# A nanobody against YoeB, swap by swap

The target was the bacterial putative mRNA interferase YoeB.

Target sequence: MEIVFLPKANDDLDFWKKSGNSIVQKKIHSLLLAISDSPFEGIGKPEPLKYNLTGKWSRRINSEHRIIYAVSEIEQIIKIYSLRGHYN

Starting nanobody, numbered sequentially rather than by an antibody scheme: EVQLVESGGRLVRTGGSLRLSCAASGFTSSIKTMGWFRQAPGKEREVVAAIKVASGSTWHADFVKGRFTISRDNAKNTVYLQMNSLKPEDTAVYYCAAALLTLPPLYPLLVAYWGQGTQVTVSS

All structures and changes in binding described here were computed, and none was measured in the lab.

1. With valine in place of Pro108 and aspartate in place of Leu110, both in CDR3, the nanobody was predicted to bind far less tightly than the starting design, which remained the template. Pro108 had rested against target Lys17, and Leu110 against target Phe5, His29 and Leu32. The mutant could not be placed reliably. A carboxylate among those largely nonpolar side chains was probably costly, though losing the proline may also have loosened the loop.

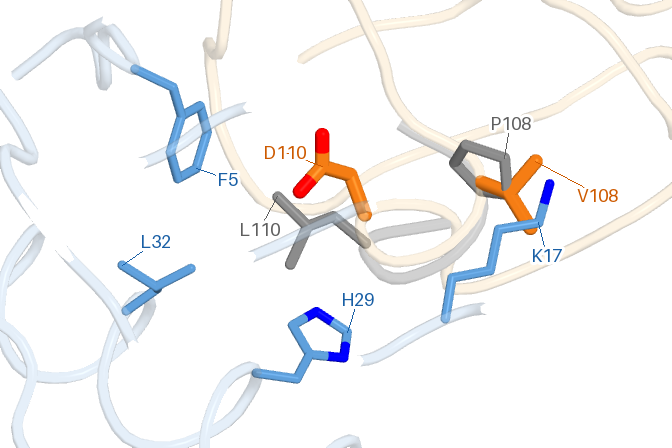
Val108 and Asp110 overlaid on the template's pose near target Phe5, Lys17, His29 and Leu32, with old side chains gray, new ones orange and target residues blue. The close-ups each come from a single predicted structure, whose polar contacts are dashed; the text counts only contacts that most of the models share.

2. Asparagine in place of both Lys52, in CDR2, and Leu110 greatly weakened predicted affinity. Lys52 had formed a salt bridge with Glu2 on the target's N-terminal strand. One swap removed that positive charge, while the other replaced a hydrophobic side chain with a polar amide. No trustworthy pose emerged, and the two costs could not be separated.

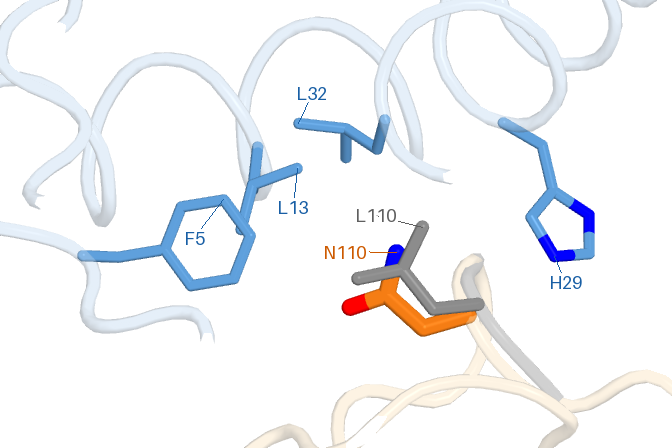
Asparagine in place of Leu110, overlaid on the template's pose beside target Phe5, Leu13, His29 and Leu32.

3. The mutant with proline in place of Leu101 and threonine in place of Leu109 was expected to bind much more weakly than the template. Both CDR3 leucines had lain against helical parts of the target, Leu101 on Leu32 and Leu33, and Leu109 on Trp16 and Gln25. The new complex was too uncertain to read, but both replacements offer less nonpolar surface, and proline also restricts the backbone.

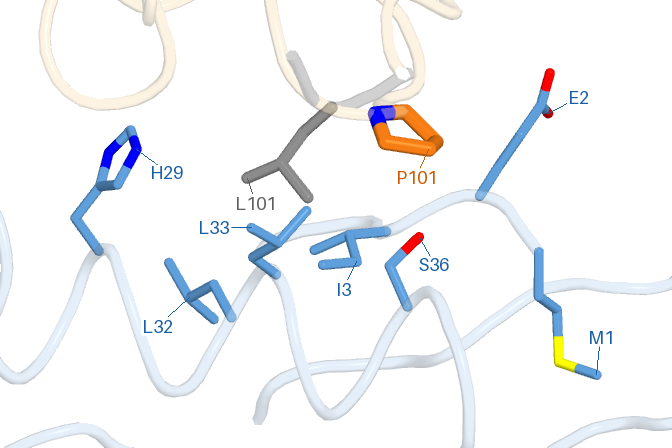
Proline in place of Leu101, with target residues including Ile3, Leu32 and Leu33.

4. When phenylalanine in place of Leu100 and lysine in place of Leu101 were set against the template, modelled binding was far inferior. Leu100 had only grazed target Leu33, whereas Leu101 had nestled against target Leu32 and Leu33. A charged lysine seemed a poor partner for two leucines, although without a dependable pose the bulkier phenylalanine could not be excused.

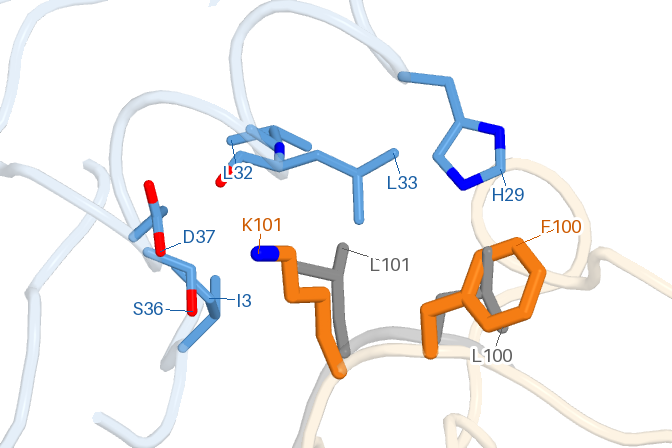
Phe100 and Lys101 overlaid on the template's pose near target His29, Leu32, Leu33 and Ser36.

5. The mutant with lysine in place of Thr102 and valine in place of Leu109 was classed as affinity-reducing in the prediction. Lys102 kept the threonine's contact with target Glu2 and its main-chain hydrogen bond to target Ile3, and also reached target Met1. Val109 still met target Gln25 but no longer Trp16, suggesting that the shorter side chain gave up useful packing.

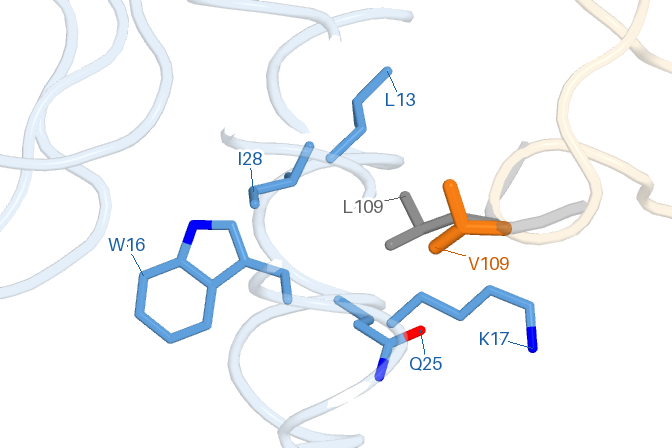
Valine in place of Leu109, with target Leu13, Trp16, Lys17 and Gln25.

6. Valine in place of Tyr107 and asparagine in place of Leu109 were evaluated together, and the computed call was strongly unfavorable. Tyr107, in CDR3, had covered target Phe5 and Leu13 and hydrogen-bonded to Asn10, whereas valine merely brushed Leu13. Asn109 traded the leucine's contacts for target Lys17 and a hydrogen bond to the target's Leu13 backbone, while binder Pro108 came off Lys17. The new bond apparently did not repay the lost packing.

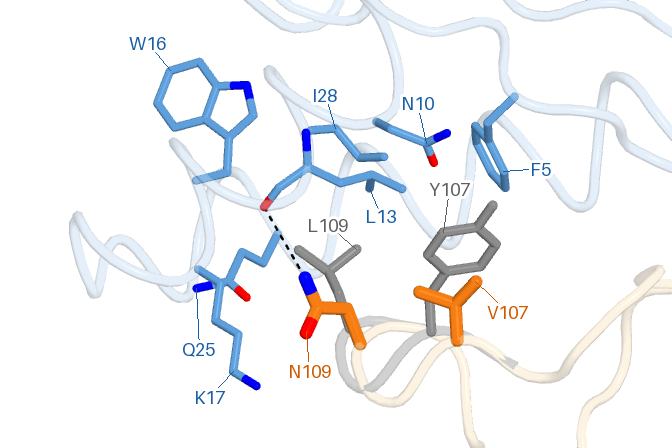
Val107 and Asn109, with target Phe5, Asn10, Leu13, Trp16 and Lys17.

7. With alanine in place of Tyr107 and tyrosine in place of Leu109, the nanobody was predicted to bind about as tightly as the template, which was kept. Ala107 made no lasting contact, but Tyr109 spread over target Leu13, Trp16, Lys17 and Gln25 and hydrogen-bonded to the Leu13 backbone. Binder Leu103 took over from Leu110 on target Phe5, and binder Pro104 left target Glu2. The new ring plausibly compensated for the one removed.

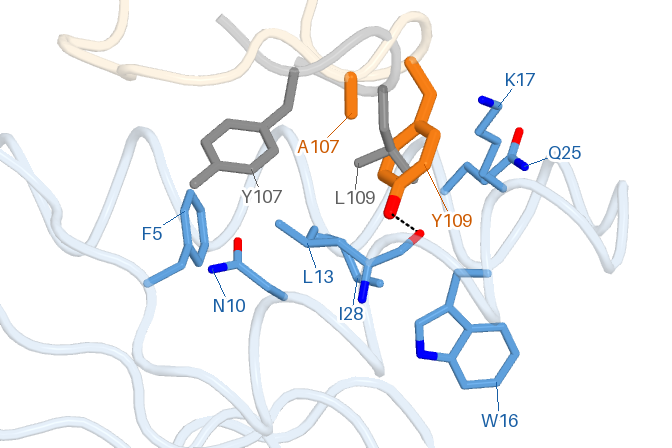
Ala107 and Tyr109, with target Phe5, Leu13, Trp16, Lys17 and Gln25.

8. Isoleucine in place of Thr102 and methionine in place of Leu103 left predicted affinity essentially as it was, and neither swap was adopted here. Ile102 preserved the contact with target Glu2 and the bond to target Ile3, which runs between backbones and needs no threonine hydroxyl. Met103 only skimmed target Ile3 and Phe5, so the leucine's firmer contact with Ile3 seemed dispensable.

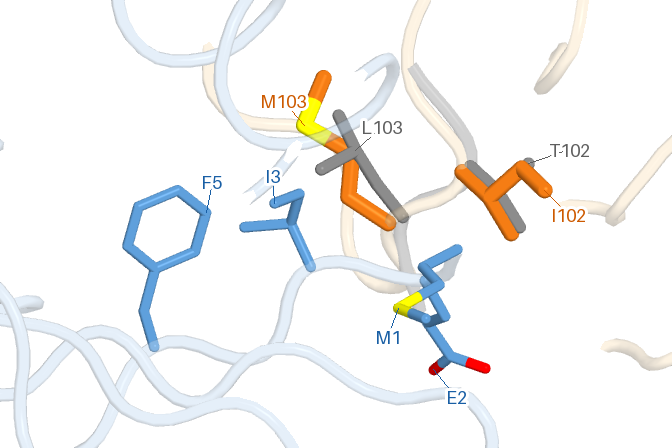
Ile102 and Met103, with target Met1, Glu2, Ile3 and Phe5.

9. The mutant carrying methionine in place of Tyr107 and threonine in place of Leu109 was expected to bind far more weakly than the template. It settled into no convincing pose. Methionine lacks the ring and hydroxyl that tyrosine had offered target Phe5, Leu13 and Asn10, and a small threonine at 109 presumably could not make up the difference.

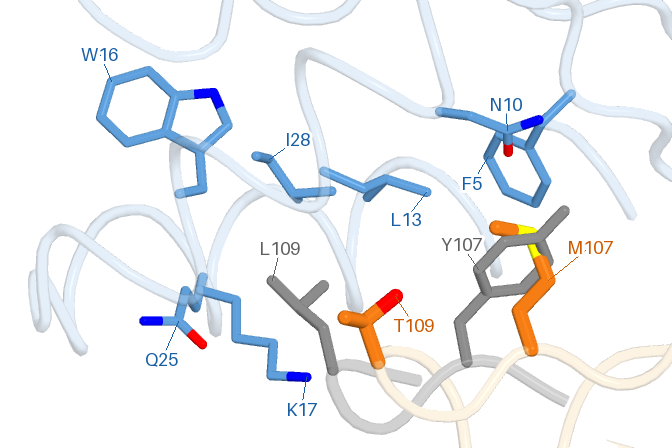
Met107 and Thr109, with target Phe5, Asn10, Leu13, Trp16 and Gln25.

10. Set against the template, the mutant with asparagine in place of Leu103 and arginine in place of Tyr107 was much inferior in modelled binding. Arg107 held target Asn10 and Leu13 and added a salt bridge to Asp14, while Asn103 lay on target Phe5. Elsewhere, contacts were both gained and lost: notably, binder Thr102 gave up its main-chain bond to target Ile3, and binder Pro104 left target Glu2. Loosening along that strand may have outweighed the gains.

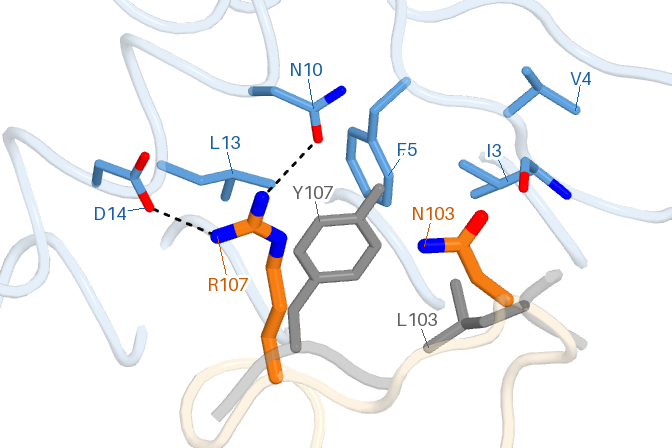
Asn103 and Arg107, with target Ile3, Phe5, Asn10, Leu13 and Asp14.

11. Asparagine in place of Thr102 with tyrosine in place of Leu110 was classed, by prediction, as strongly affinity-reducing. Thr102 had run alongside target Glu2 and Ile3, and Leu110 had fitted among target Phe5, His29 and Leu32. Tyrosine may have been too bulky to sit there without shifting the loop, but the pose was too doubtful to tell.

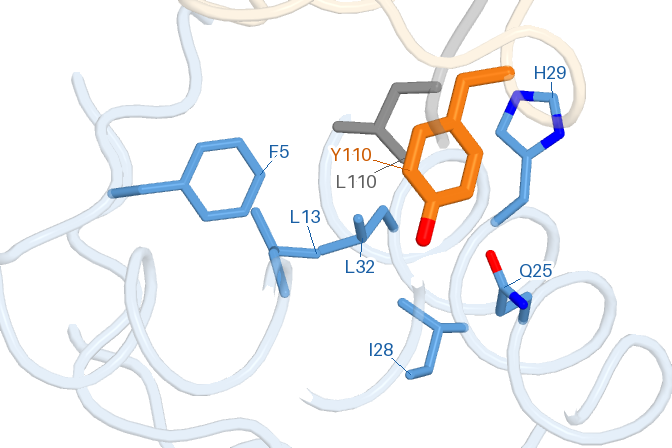
Tyrosine in place of Leu110, with target Phe5, Leu13, His29 and Leu32.

12. Glutamine in place of Leu109 and tyrosine in place of Leu110 were assessed, and the predicted effect on binding was unfavorable. Tyr110 kept the leucine's partners and added target Leu13, so the ring could be accommodated. However, Gln109 abandoned target Trp16 and Gln25 for glancing contacts with Leu13 and His29, and binder Pro108 lost target Lys17. Either the polar glutamine or its enlarged neighbor could have unseated this stretch.

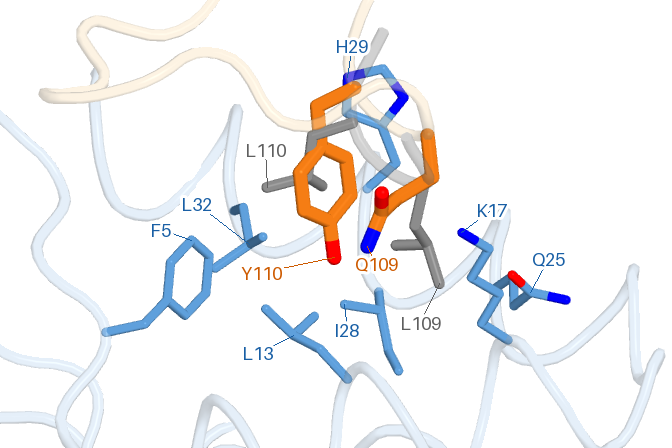
Gln109 and Tyr110, with target Phe5, Leu13, Gln25, His29 and Leu32.

13. With isoleucine in place of Thr102 and valine in place of Pro104, the nanobody was predicted to bind more tightly, and this mutant became the template. Ile102 retained the threonine's contacts with target Glu2 and Ile3, while Val104 lost the proline's hold on Glu2. Binder Leu103 and Pro108 also eased off target Ile3 and Lys17, respectively. These contacts did not explain the gain, and neither swap was tested alone.

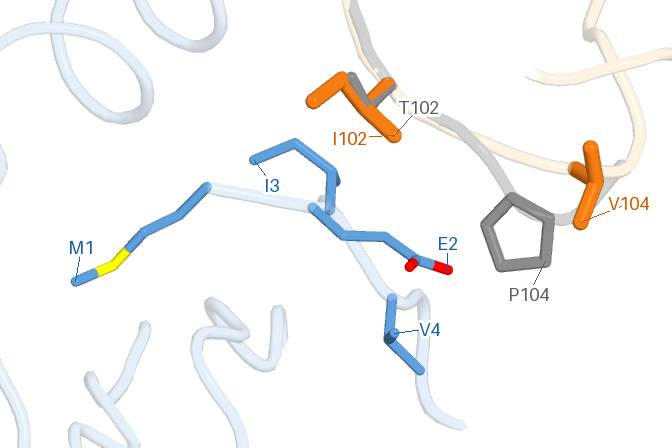
Ile102 and Val104, with target Met1, Glu2, Ile3 and Val4.

14. Aspartate in place of Leu101 and asparagine in place of Leu110 sharply weakened predicted affinity relative to the new template. The two leucines had shared target Leu32 and between them covered target Phe5, His29 and Leu33. No credible complex was obtained, consistent with the cost of stripping water from charged or polar groups to press them against a greasy surface.

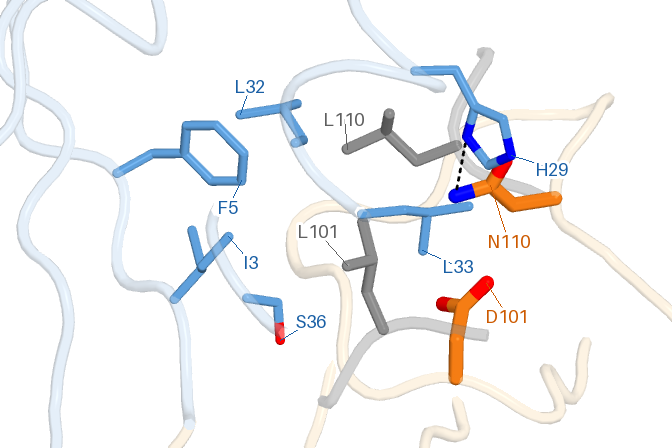
Asp101 and Asn110, with target Phe5, His29, Leu32 and Leu33.

15. The mutant with tyrosine in place of Lys52 and alanine in place of Leu110 was expected to bind much more weakly than the template. Its placement was uncertain. Tyrosine could not reproduce the salt bridge to target Glu2, and alanine, though nonpolar, was probably too small to span target Phe5, His29 and Leu32.

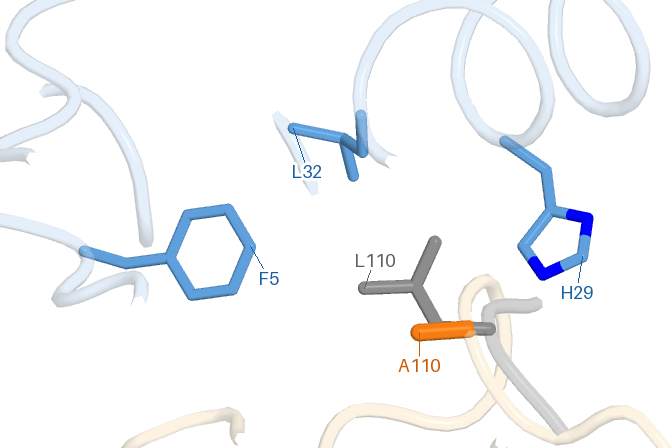
Alanine in place of Leu110, with target Phe5, His29 and Leu32.

16. When isoleucine in place of Lys52 and threonine in place of Leu100 were compared with the template, computed binding was far inferior. Ile52 found no stable partner, so the salt bridge to target Glu2 went unreplaced. Thr100 stayed peripheral, lightly touching target His29 and Leu33, and binder Leu103 regained its packing against target Ile3. The lost charge pair seemed the likelier cause.

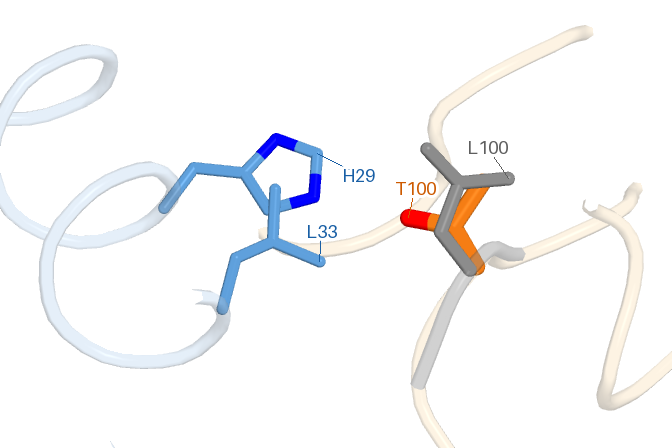
Threonine in place of Leu100, with target His29 and Leu33.

17. The mutant with glutamine in place of Lys52 and arginine in place of Val104 was classed as affinity-enhancing in the prediction, and it became the template. Gln52 hydrogen-bonded to target Glu2, while Arg104, unlike the idle valine, lay against that glutamate and took over the salt bridge. Binder Ile102 picked up target Met1, and binder Leu109 gained packing against target Trp16 and Lys17, although binder Glu44 lost a salt bridge to Lys17. Engaging Glu2 from both CDR2 and CDR3 plausibly accounted for the improvement.

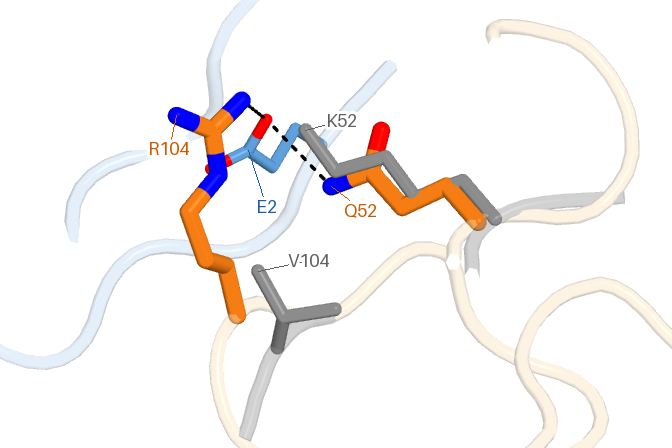
Gln52 and Arg104, with target Glu2.

18. Isoleucine in place of Leu103 and phenylalanine in place of Tyr107 were evaluated, and the predicted call was strongly unfavorable. Ile103 sat more firmly on target Ile3. Phe107 lay against target Phe5, Asn10 and Leu13 but, lacking the hydroxyl, made no hydrogen bond to Asn10. Binder Arg104 and Leu109 also lost packing against target Glu2 and Lys17, respectively. The missing bond may have mattered, as may a loop shifted by the β-branched isoleucine.

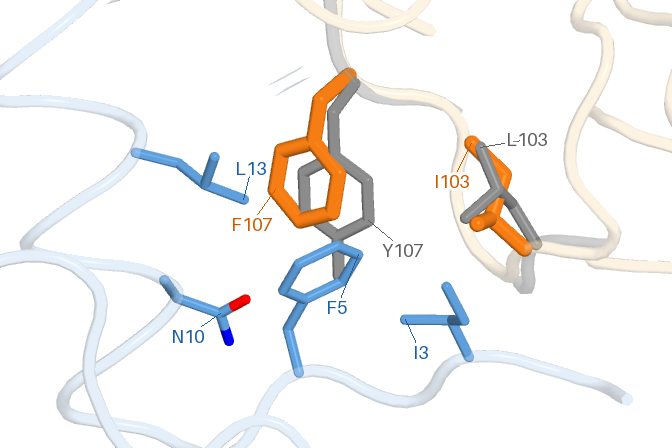
Ile103 and Phe107, with target Ile3, Phe5, Asn10 and Leu13.

19. With asparagine in place of Leu103 and tryptophan in place of Tyr107, the nanobody was predicted to bind far less tightly than the template. Asn103, like the leucine, only grazed target Ile3 and Phe5. Trp107 covered target Phe5, Asn10, Leu13 and Asp14, but without the tyrosine's hydrogen bond. Target Glu2 lost its bond to binder Gln52 and its packing with Arg104, and binder Ile102 left target Met1, suggesting that the disturbance spread along the interface.

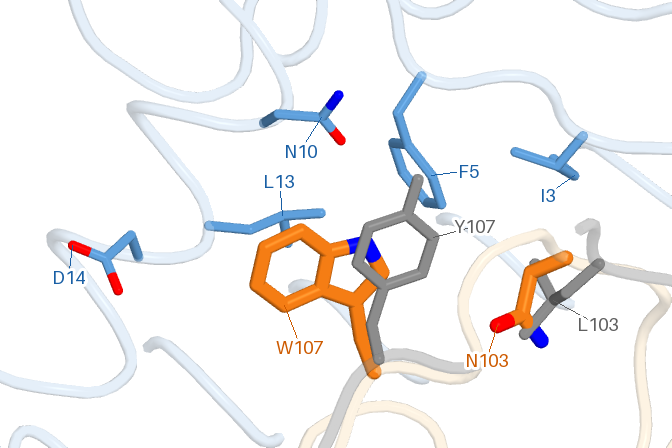
Asn103 and Trp107, with target Ile3, Phe5, Asn10, Leu13 and Asp14.

The best design was mutant 17, carrying glutamine in place of Lys52, isoleucine in place of Thr102 and arginine in place of the original Pro104. Its interface was modelled with confidence, and it was predicted to bind far better than the starting nanobody.

Final sequence: EVQLVESGGRLVRTGGSLRLSCAASGFTSSIKTMGWFRQAPGKEREVVAAIQVASGSTWHADFVKGRFTISRDNAKNTVYLQMNSLKPEDTAVYYCAAALLILRPLYPLLVAYWGQGTQVTVSS

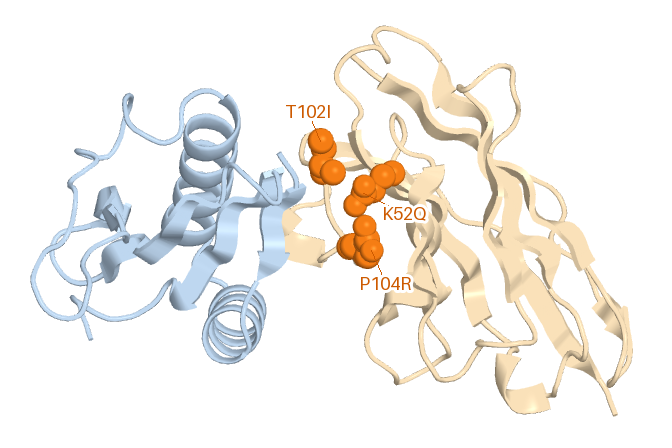
The whole final complex, with the target pale blue, the binder pale orange and the side chains that differ from the start as orange spheres.

Because the swaps came in pairs, the preferences at individual positions remained inferences. Against the target's helices, the predictions favored a hydrophobic CDR3 face: binder Leu101 on target Leu32 and Leu33, binder Leu110 among target Phe5, His29 and Leu32, and binder Leu109 across target Leu13, Trp16, Lys17 and Gln25. At binder position 107 they favored tyrosine, which combined ring packing with a hydrogen bond to target Asn10. Its removal was tolerated only when a tyrosine appeared at 109.

Along the target's strand, the predictions favored keeping the main-chain bond from binder position 102 to target Ile3, with isoleucine a suitable side chain. They also favored a positive partner for target Glu2, best supplied by binder Arg104 with Gln52 adding a hydrogen bond. The things to avoid, on these predictions, were charge or proline at 101, small or polar non-aromatic side chains at 109, polar, tiny or bulky replacements for Leu110, and leaving target Glu2 without a salt bridge.